# Mutating a minibinder against a GIY-YIG domain-containing protein from Halobacteria

Target sequence: MPIAKNWSEAKKSHIKEKAPSKSGVYELKCFGELTYIGHSSDIQSRLLEHLSEKDPNYYRFETAGWLSSSKKMEDKHLTRYERKHGSLPAWNDNDTRAKR

Starting minibinder: DESEENLTPAQRRARRELLRILRRAFRRDPRVFRRFARHPSLRGLIRAILRSPEYQRFMRFMRRNAGLIRAFFRINGPALNAAFDDDDD

Modelled complex:
Amino acid sequence: MPIAKNWSEAKKSHIKEKAPSKSGVYELKCFGELTYIGHSSDIQSRLLEHLSEKDPNYYRFETAGWLSSSKKMEDKHLTRYERKHGSLPAWNDNDTRAKR
Amino acid sequence: DESEENLTPAQRRARRELLRILRRAFRRDPRVFRRFARHPSLRGLIRAILRSPEYQRFMRFMRRNAGLIRAFFRINGPALNAAFDDDDD
């Protein structure tokens, strides 16, 4: 299942108000491109880090239920993206080659 | 050159305007601008920018020029969204 399609503005005040300090998966959008798919045990904190480092335009997220894994949710979304587009999102590709 | 995508008129305009912005952002380093200008499609140009080592410089330029950038997104937002299908099922 894709993340809910409503995108939120990637602004500090919006993230602090709308993004939970909970585990889950999230996506970033910049210049119309979905540029990053990630997971975190604290969605809000991770989004604030990305905002300062990459300046995305939009974000969206889906919290993990207590019976689900944010890592598995991320893997599902990355696999779906790669099957459709033939590559990872722009900022995942850089992260994978450079760090992971 | 454009074997992968045909541009709509709106996408051609958006690419042209984005290149104008990039030319201003990198006017002291025209080799960077010329590398971006080689991308014939809007999608390809944007992917190149977002993957480039120069993205941090461009981000700082955008922050310094917020009015210009807001105007660009106001006019070209629909073309940007159309260039990228975000209905990934």

All structures and binding outcomes here were computed, not measured.

## Phenylalanine 84 to glutamate

With this mutation, predicted binding weakened relative to the starting design. The binder's Phe84, in helix 5, had rested against the target's Gly32 and Glu33, and the variant could not be placed reliably. Losing the ring and putting an acid beside Glu33 may both have hurt.

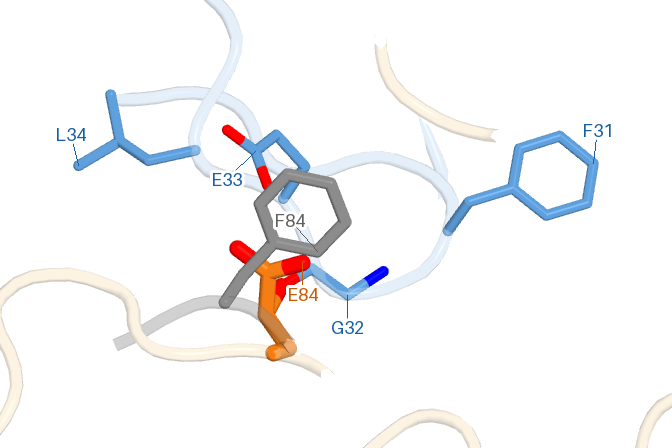
Phenylalanine 84 to glutamate near target Gly32 and Glu33, with the old side chain gray, the new one orange and target residues blue. In every panel, a dashed line is a polar contact in that particular model; the discussion ignores those that don't recur across predictions.

## Asparagine 81 to serine

This mutation lowered predicted affinity. The binder's Asn81, also in helix 5, had hydrogen-bonded to the target's Lys29, whereas serine kept no consistent contact. It was probably too short to reach.

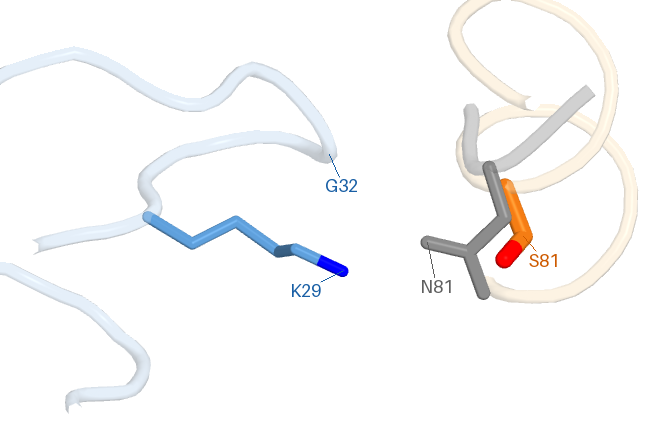
Asparagine 81 to serine near target Lys29 and Gly32.

## Asparagine 81 to glutamine

The prediction here was a worse binder. Glutamine kept the amide that had bonded to the target's Lys29 but added a carbon, and the docking became uncertain. Alongside serine, this suggested that length mattered as well as polarity.

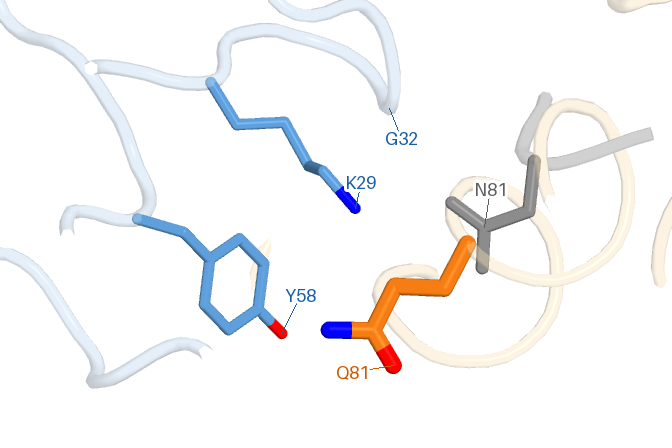
Asparagine 81 to glutamine near target Lys29, Gly32 and Tyr58.

## Phenylalanine 58 to tryptophan and aspartate 88 to glutamate

Of the two designs, the running best was predicted to bind far better. The binder's Phe58, in helix 4, had leaned on the target's Phe31, while Asp88 in the tail only grazed the target's Pro2, Arg80 and Lys84. No dependable complex emerged. Tryptophan may have crowded Phe31, but neither mutation was tested alone.

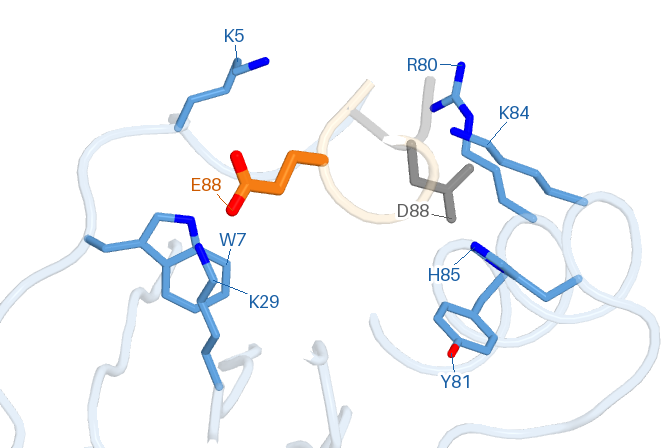
Aspartate 88 to glutamate, overlaid on the earlier pose, near target Arg80, Lys84 and His85.

## Phenylalanine 84 to arginine

This variant was expected to bind less avidly than the running best. Arginine might have paired with the target's Glu33, but no trustworthy arrangement replaced the old ring's packing. Since both charges had fared worse, the likelier requirement was a flat, nonpolar face over the target's Gly32, where the lack of a side chain leaves the backbone accessible.

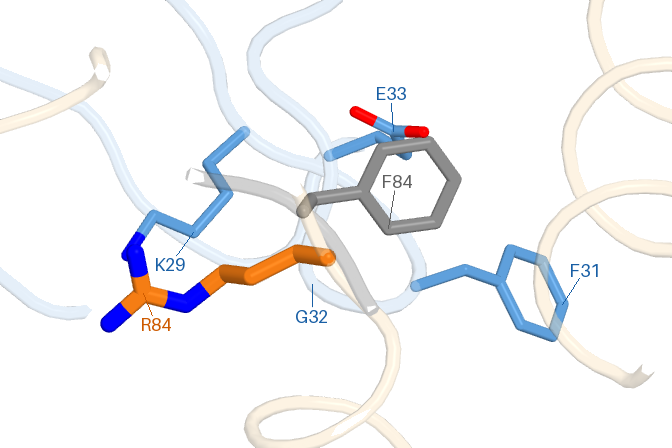
Phenylalanine 84 to arginine near target Phe31, Gly32 and Glu33.

## Isoleucine 21 to alanine

Carrying this mutation, the modelled complex appeared less stable. Neither residue at this helix 1 position touched the target consistently. Elsewhere, the binder's Met59 traded the target's Lys54 for Phe31, and the binder's Tyr55 and Asp89 picked up the target's Cys30 and Pro2, respectively. These shifts did not explain the loss, though the smaller side chain may have loosened the binder's own packing.

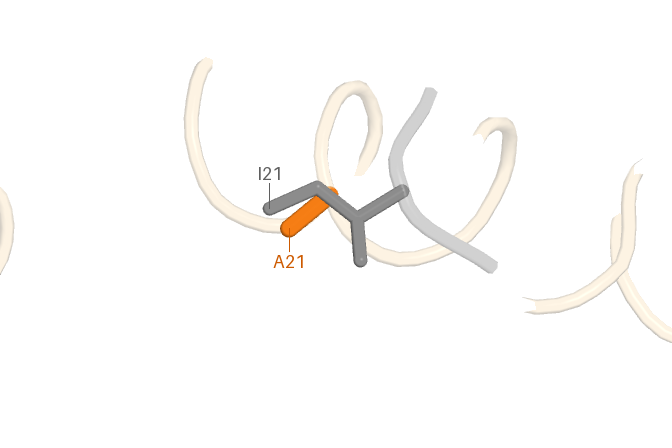
Isoleucine 21 to alanine, with no target residue close enough to draw.

## Arginine 63 to tyrosine

With tyrosine here, predicted binding weakened sharply. The binder's Arg63, in helix 4, had only brushed the target's Leu51, Ser52 and Asp55, yet the variant had no clear binding position. Such light contacts hardly explained the drop, although a positive charge may have suited this acidic stretch.

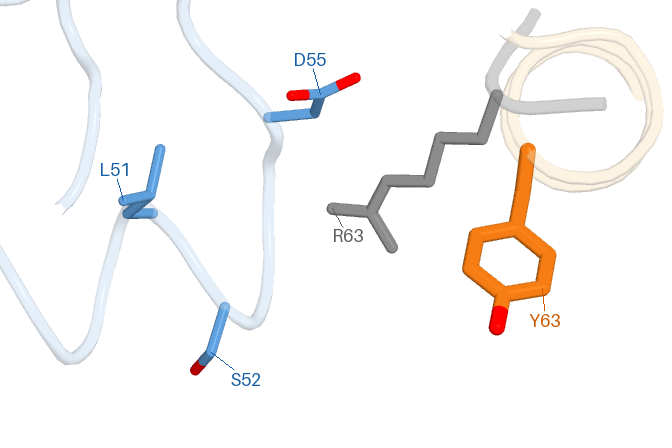
Arginine 63 to tyrosine near target Leu51, Ser52 and Asp55.

## Arginine 47 to proline

This mutation greatly reduced predicted affinity. The binder's Arg47 had formed a salt bridge with the target's Glu33 and a hydrogen bond to its Ser87, and the variant could not be docked with confidence. Proline could supply neither side-chain interaction and, lacking a backbone NH, probably also disturbed helix 3.

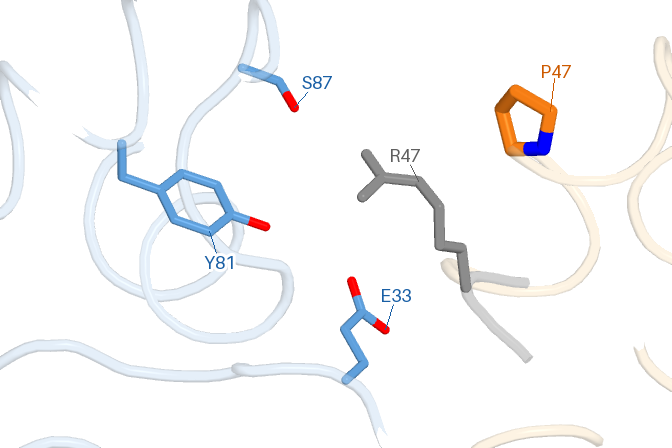
Arginine 47 to proline, overlaid on the earlier pose, near target Glu33, Tyr81 and Ser87.

## Arginine 43 to tyrosine and aspartate 86 to serine

The prediction for this pair was a much worse binder. The binder's Arg43, in helix 3, had skimmed the target's His85, and Asp86 in the tail had skimmed the target's Trp7 and Arg60. The variant's placement was unreliable. Both mutations removed a charge, but the faint contacts did not reveal which mattered.

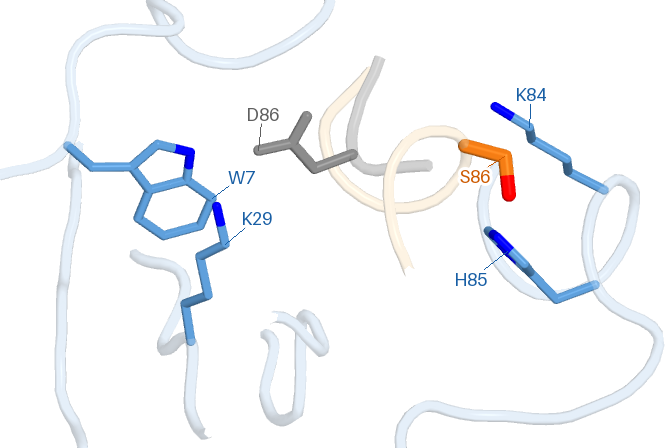
Aspartate 86 to serine, overlaid on the earlier pose, near target Trp7, Lys29, Lys84 and His85.

## Leucine 50 to tryptophan

Of the two designs, the variant was predicted to bind better. The binder's Leu50, in helix 3, had touched the target's Cys30, Glu33 and Trp91, with a backbone hydrogen bond to Trp91. Tryptophan gave up that bond and the Glu33 contact, but spread across Cys30, Phe31, Thr35 and Trp91 and hydrogen-bonded to the Cys30 backbone. The broad indole probably filled this largely nonpolar patch more completely.

The binder's Leu18 also reached the target's Phe31, and its Met59 moved from the target's Asp55 to Trp91. Its Tyr55 lost both the packing against Trp91 and a hydrogen bond to the target's Lys54 backbone. This variant became the running best.

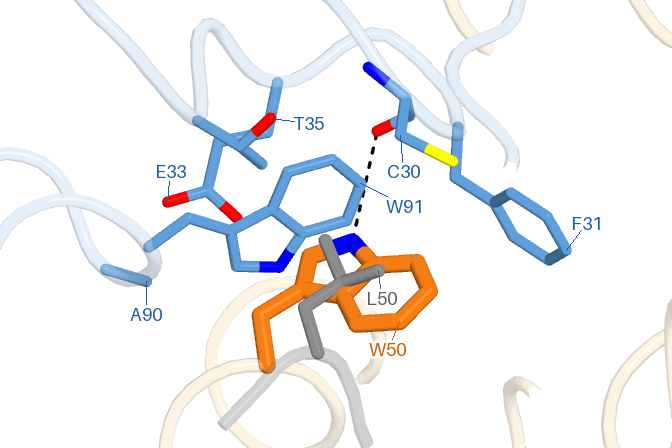
Leucine 50 to tryptophan among target Cys30, Phe31, Glu33, Thr35, Ala90 and Trp91.

## Methionine 59 to phenylalanine

This variant was expected to bind far less avidly than the running best. The binder's Met59, in helix 4, had lain against the target's Lys54 and Trp91, and phenylalanine left the docking unresolved. A rigid ring probably could not follow a surface that flexible methionine had fitted.

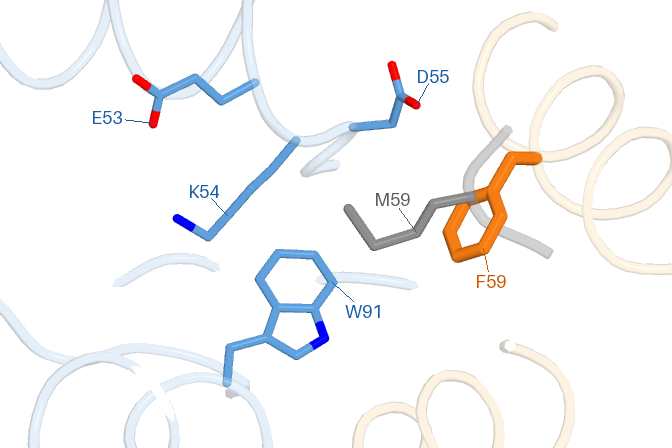
Methionine 59 to phenylalanine, overlaid on the earlier pose, near target Lys54, Asp55 and Trp91.

## Aspartate 87 to leucine

Carrying leucine here, the modelled complex appeared much less stable. In the running best, Asp87 in the binder's tail touched and hydrogen-bonded to the target's His85. The variant had no convincing bound arrangement. Leucine is roughly similar in shape but has no side-chain hydrogen bond acceptor, which pointed to the carboxylate as the useful feature.

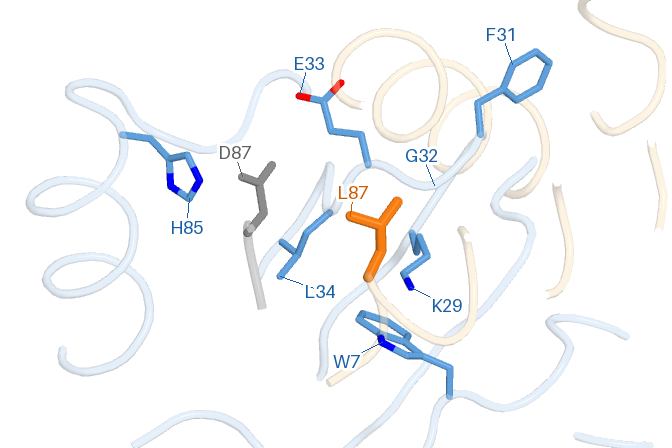
Aspartate 87 to leucine, overlaid on the earlier pose, near target Glu33, Leu34 and His85.

## Leucine 80 to valine and aspartate 87 to threonine

With these mutations, predicted binding fell steeply. The binder's Leu80, in helix 5, had pressed against the target's Phe31, and Asp87 had held the target's His85. The new complex was too uncertain to read. Valine shortened a nonpolar contact and threonine removed the carboxylate, so either could have been responsible.

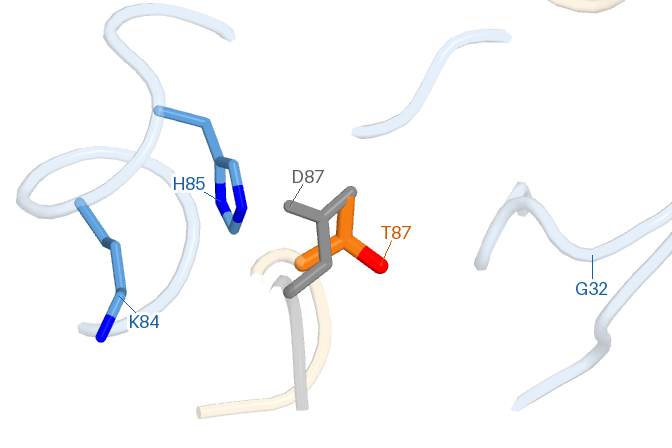
Aspartate 87 to threonine near target Gly32, Lys84 and His85.

## Leucine 18 to phenylalanine and aspartate 89 to isoleucine

This pair cut predicted affinity heavily. The binder's Leu18 had met the target's Phe31, while the terminal Asp89 lightly touched the target's Arg80 and Lys84. The variant could not be positioned reliably. Crowding near Phe31 and losing an acid beside basic residues were both plausible causes.

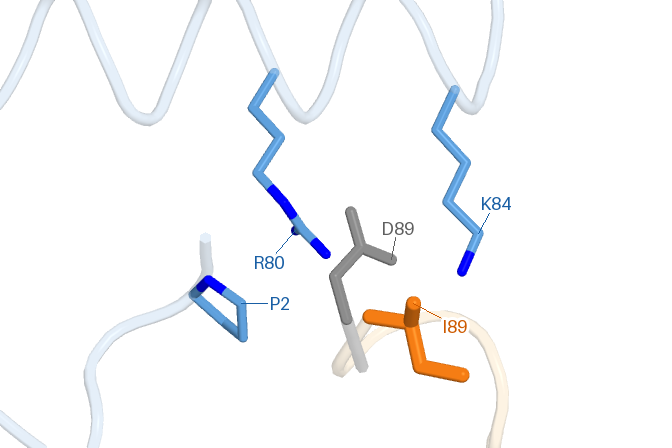
Aspartate 89 to isoleucine near target Pro2, Arg80 and Lys84.

## Methionine 62 to arginine

The prediction here was a better binder. The binder's Met62, in helix 4, had rested on the target's Phe31. Arginine kept that contact and also reached the target's Asp55, forming a salt bridge and a hydrogen bond to its backbone. The binder's Phe72 regained contact with Phe31 too.

Arginine probably suited this boundary because its aliphatic stem could cover the ring while its charged tip met the acid. The mutation joined Trp50 in the running best.

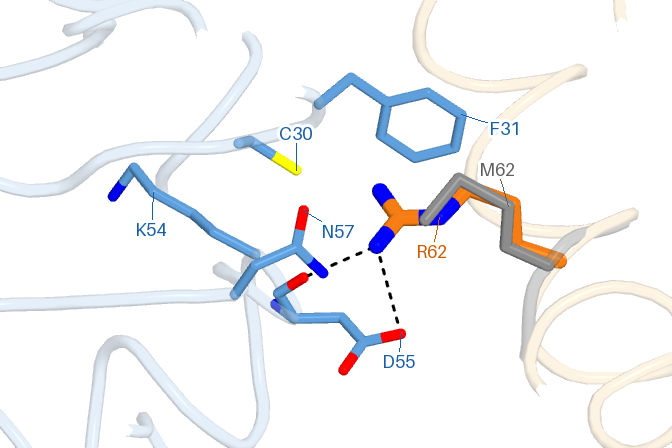
Methionine 62 to arginine near target Phe31, Lys54, Asp55 and Asn57.

## Asparagine 81 to tyrosine

Of the two designs, the running best was the far stronger predicted binder. By now the binder's Asn81 only grazed the target's Lys29, Gly32 and Tyr58, yet tyrosine left no credible docking. Together with serine and glutamine, this suggested a site sensitive to side-chain size and shape.

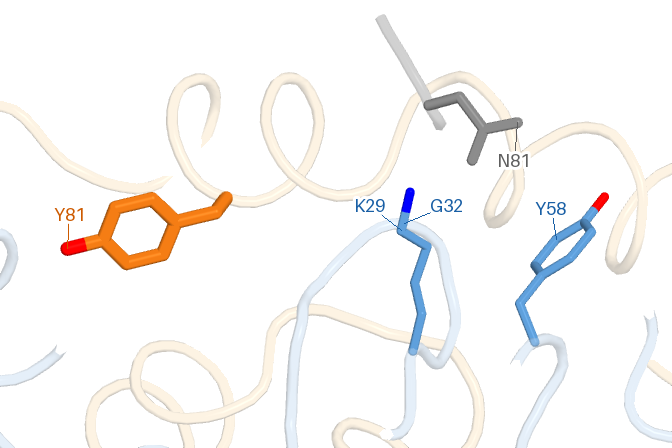
Asparagine 81 to tyrosine, overlaid on the earlier pose, near target Lys29, Gly32 and Tyr58.

## Aspartate 87 to glutamate

This variant was expected to bind about as well as the running best. Glutamate preserved both the packing and the hydrogen bond with the target's His85, suggesting that the acidic group mattered more than its exact reach. Asp87 was retained.

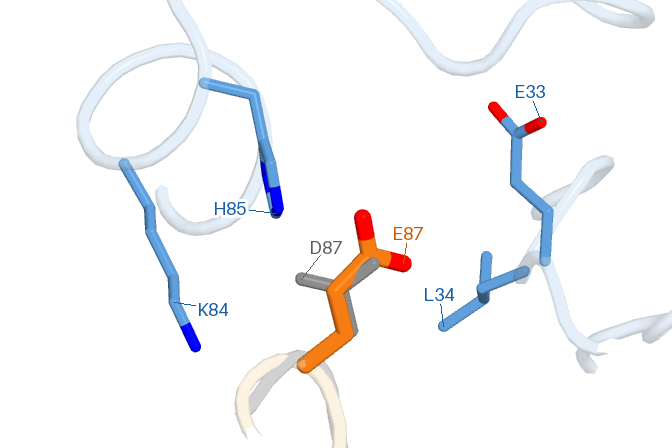
Aspartate 87 to glutamate near target Lys84 and His85.

## Leucine 18 to methionine and phenylalanine 58 to arginine

Carrying both mutations, the modelled complex appeared far less stable. Both original binder residues had lain against the target's Phe31, and the variant's placement was doubtful. Putting a charge into that nonpolar cluster seemed the likelier problem, though methionine could not be cleared.

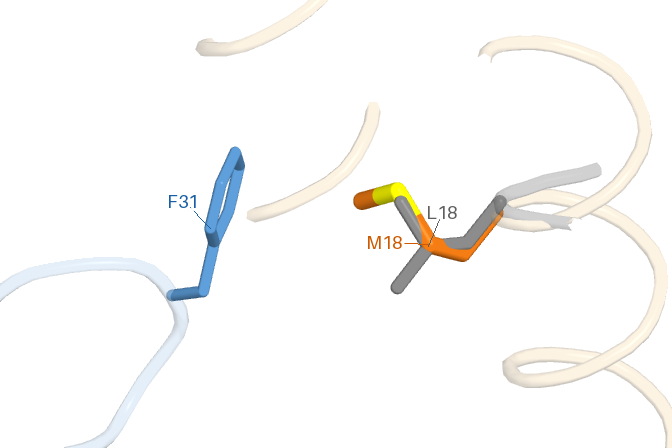
Leucine 18 to methionine near target Phe31.

## Phenylalanine 58 to tyrosine and phenylalanine 73 to histidine

With this pair, predicted binding improved. The binder's Tyr58 touched the target's Phe31 more lightly than Phe58 had. In helix 5, His73 kept the old phenylalanine's contacts with the target's Phe31 and Asn57 and added the target's Tyr58. A smaller, polar ring may have suited that partly polar edge, but neither mutation could be credited alone.

The binder's Trp50, Arg63 and Ile69 gained packing against the target's Ala90, Glu53 and Phe31, respectively. Meanwhile, the binder's Leu18 left Phe31, Trp50 lost its bond to the Cys30 backbone, and Arg62 stopped packing against Asp55. Both mutations were kept.

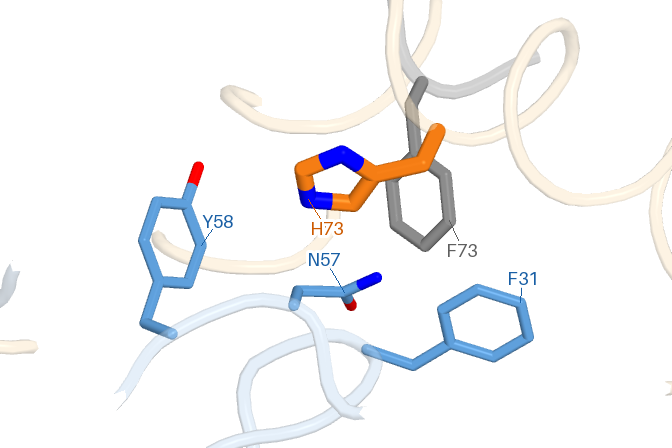
Phenylalanine 73 to histidine near target Phe31, Asn57 and Tyr58.

## The final design

The best design overall carried Trp50, Tyr58, Arg62 and His73. It was predicted to bind far better than the starting design, with a confidently modelled interface.

Final sequence: DESEENLTPAQRRARRELLRILRRAFRRDPRVFRRFARHPSLRGLIRAIWRSPEYQRYMRFRRRNAGLIRAFHRINGPALNAAFDDDDD

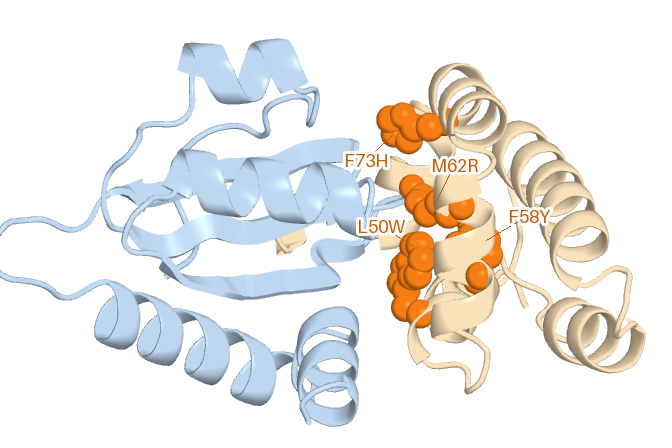
The final complex, with the target pale blue, the binder pale orange and the side chains that differ from the start as orange spheres.

## What this target wants from a binder

The predictions favored enclosing the target's Phe31 with mostly nonpolar surfaces, supplied by the binder's Ile46, Trp50, Ile69, Phe72, His73, Leu80 and the stem of Arg62. They preferred a large aromatic at binder position 50, spanning the target's Cys30 to Trp91 patch, flexible methionine at 59 against the target's Lys54 and Trp91, and phenylalanine at 84 over the target's Gly32 and Glu33. Tyr58 and His73 were supported only as a pair.

Around that center, the predictions favored arginines. The binder's Arg47 and Arg51 formed salt bridges with the target's Glu33, while Arg62 and Arg63 hydrogen-bonded to the target's backbone from Glu53 to Asp55. Asparagine was preferred at binder position 81, and either acid at 87.

They argued against charge at binder position 84, proline at 47, trimming Ile21 to alanine, and the aromatics tried at 59, 63 and 81. Every variant that removed an acid from the tail also fared much worse, although most carried a second mutation. Even a residue that hardly touched the target was not necessarily free to change.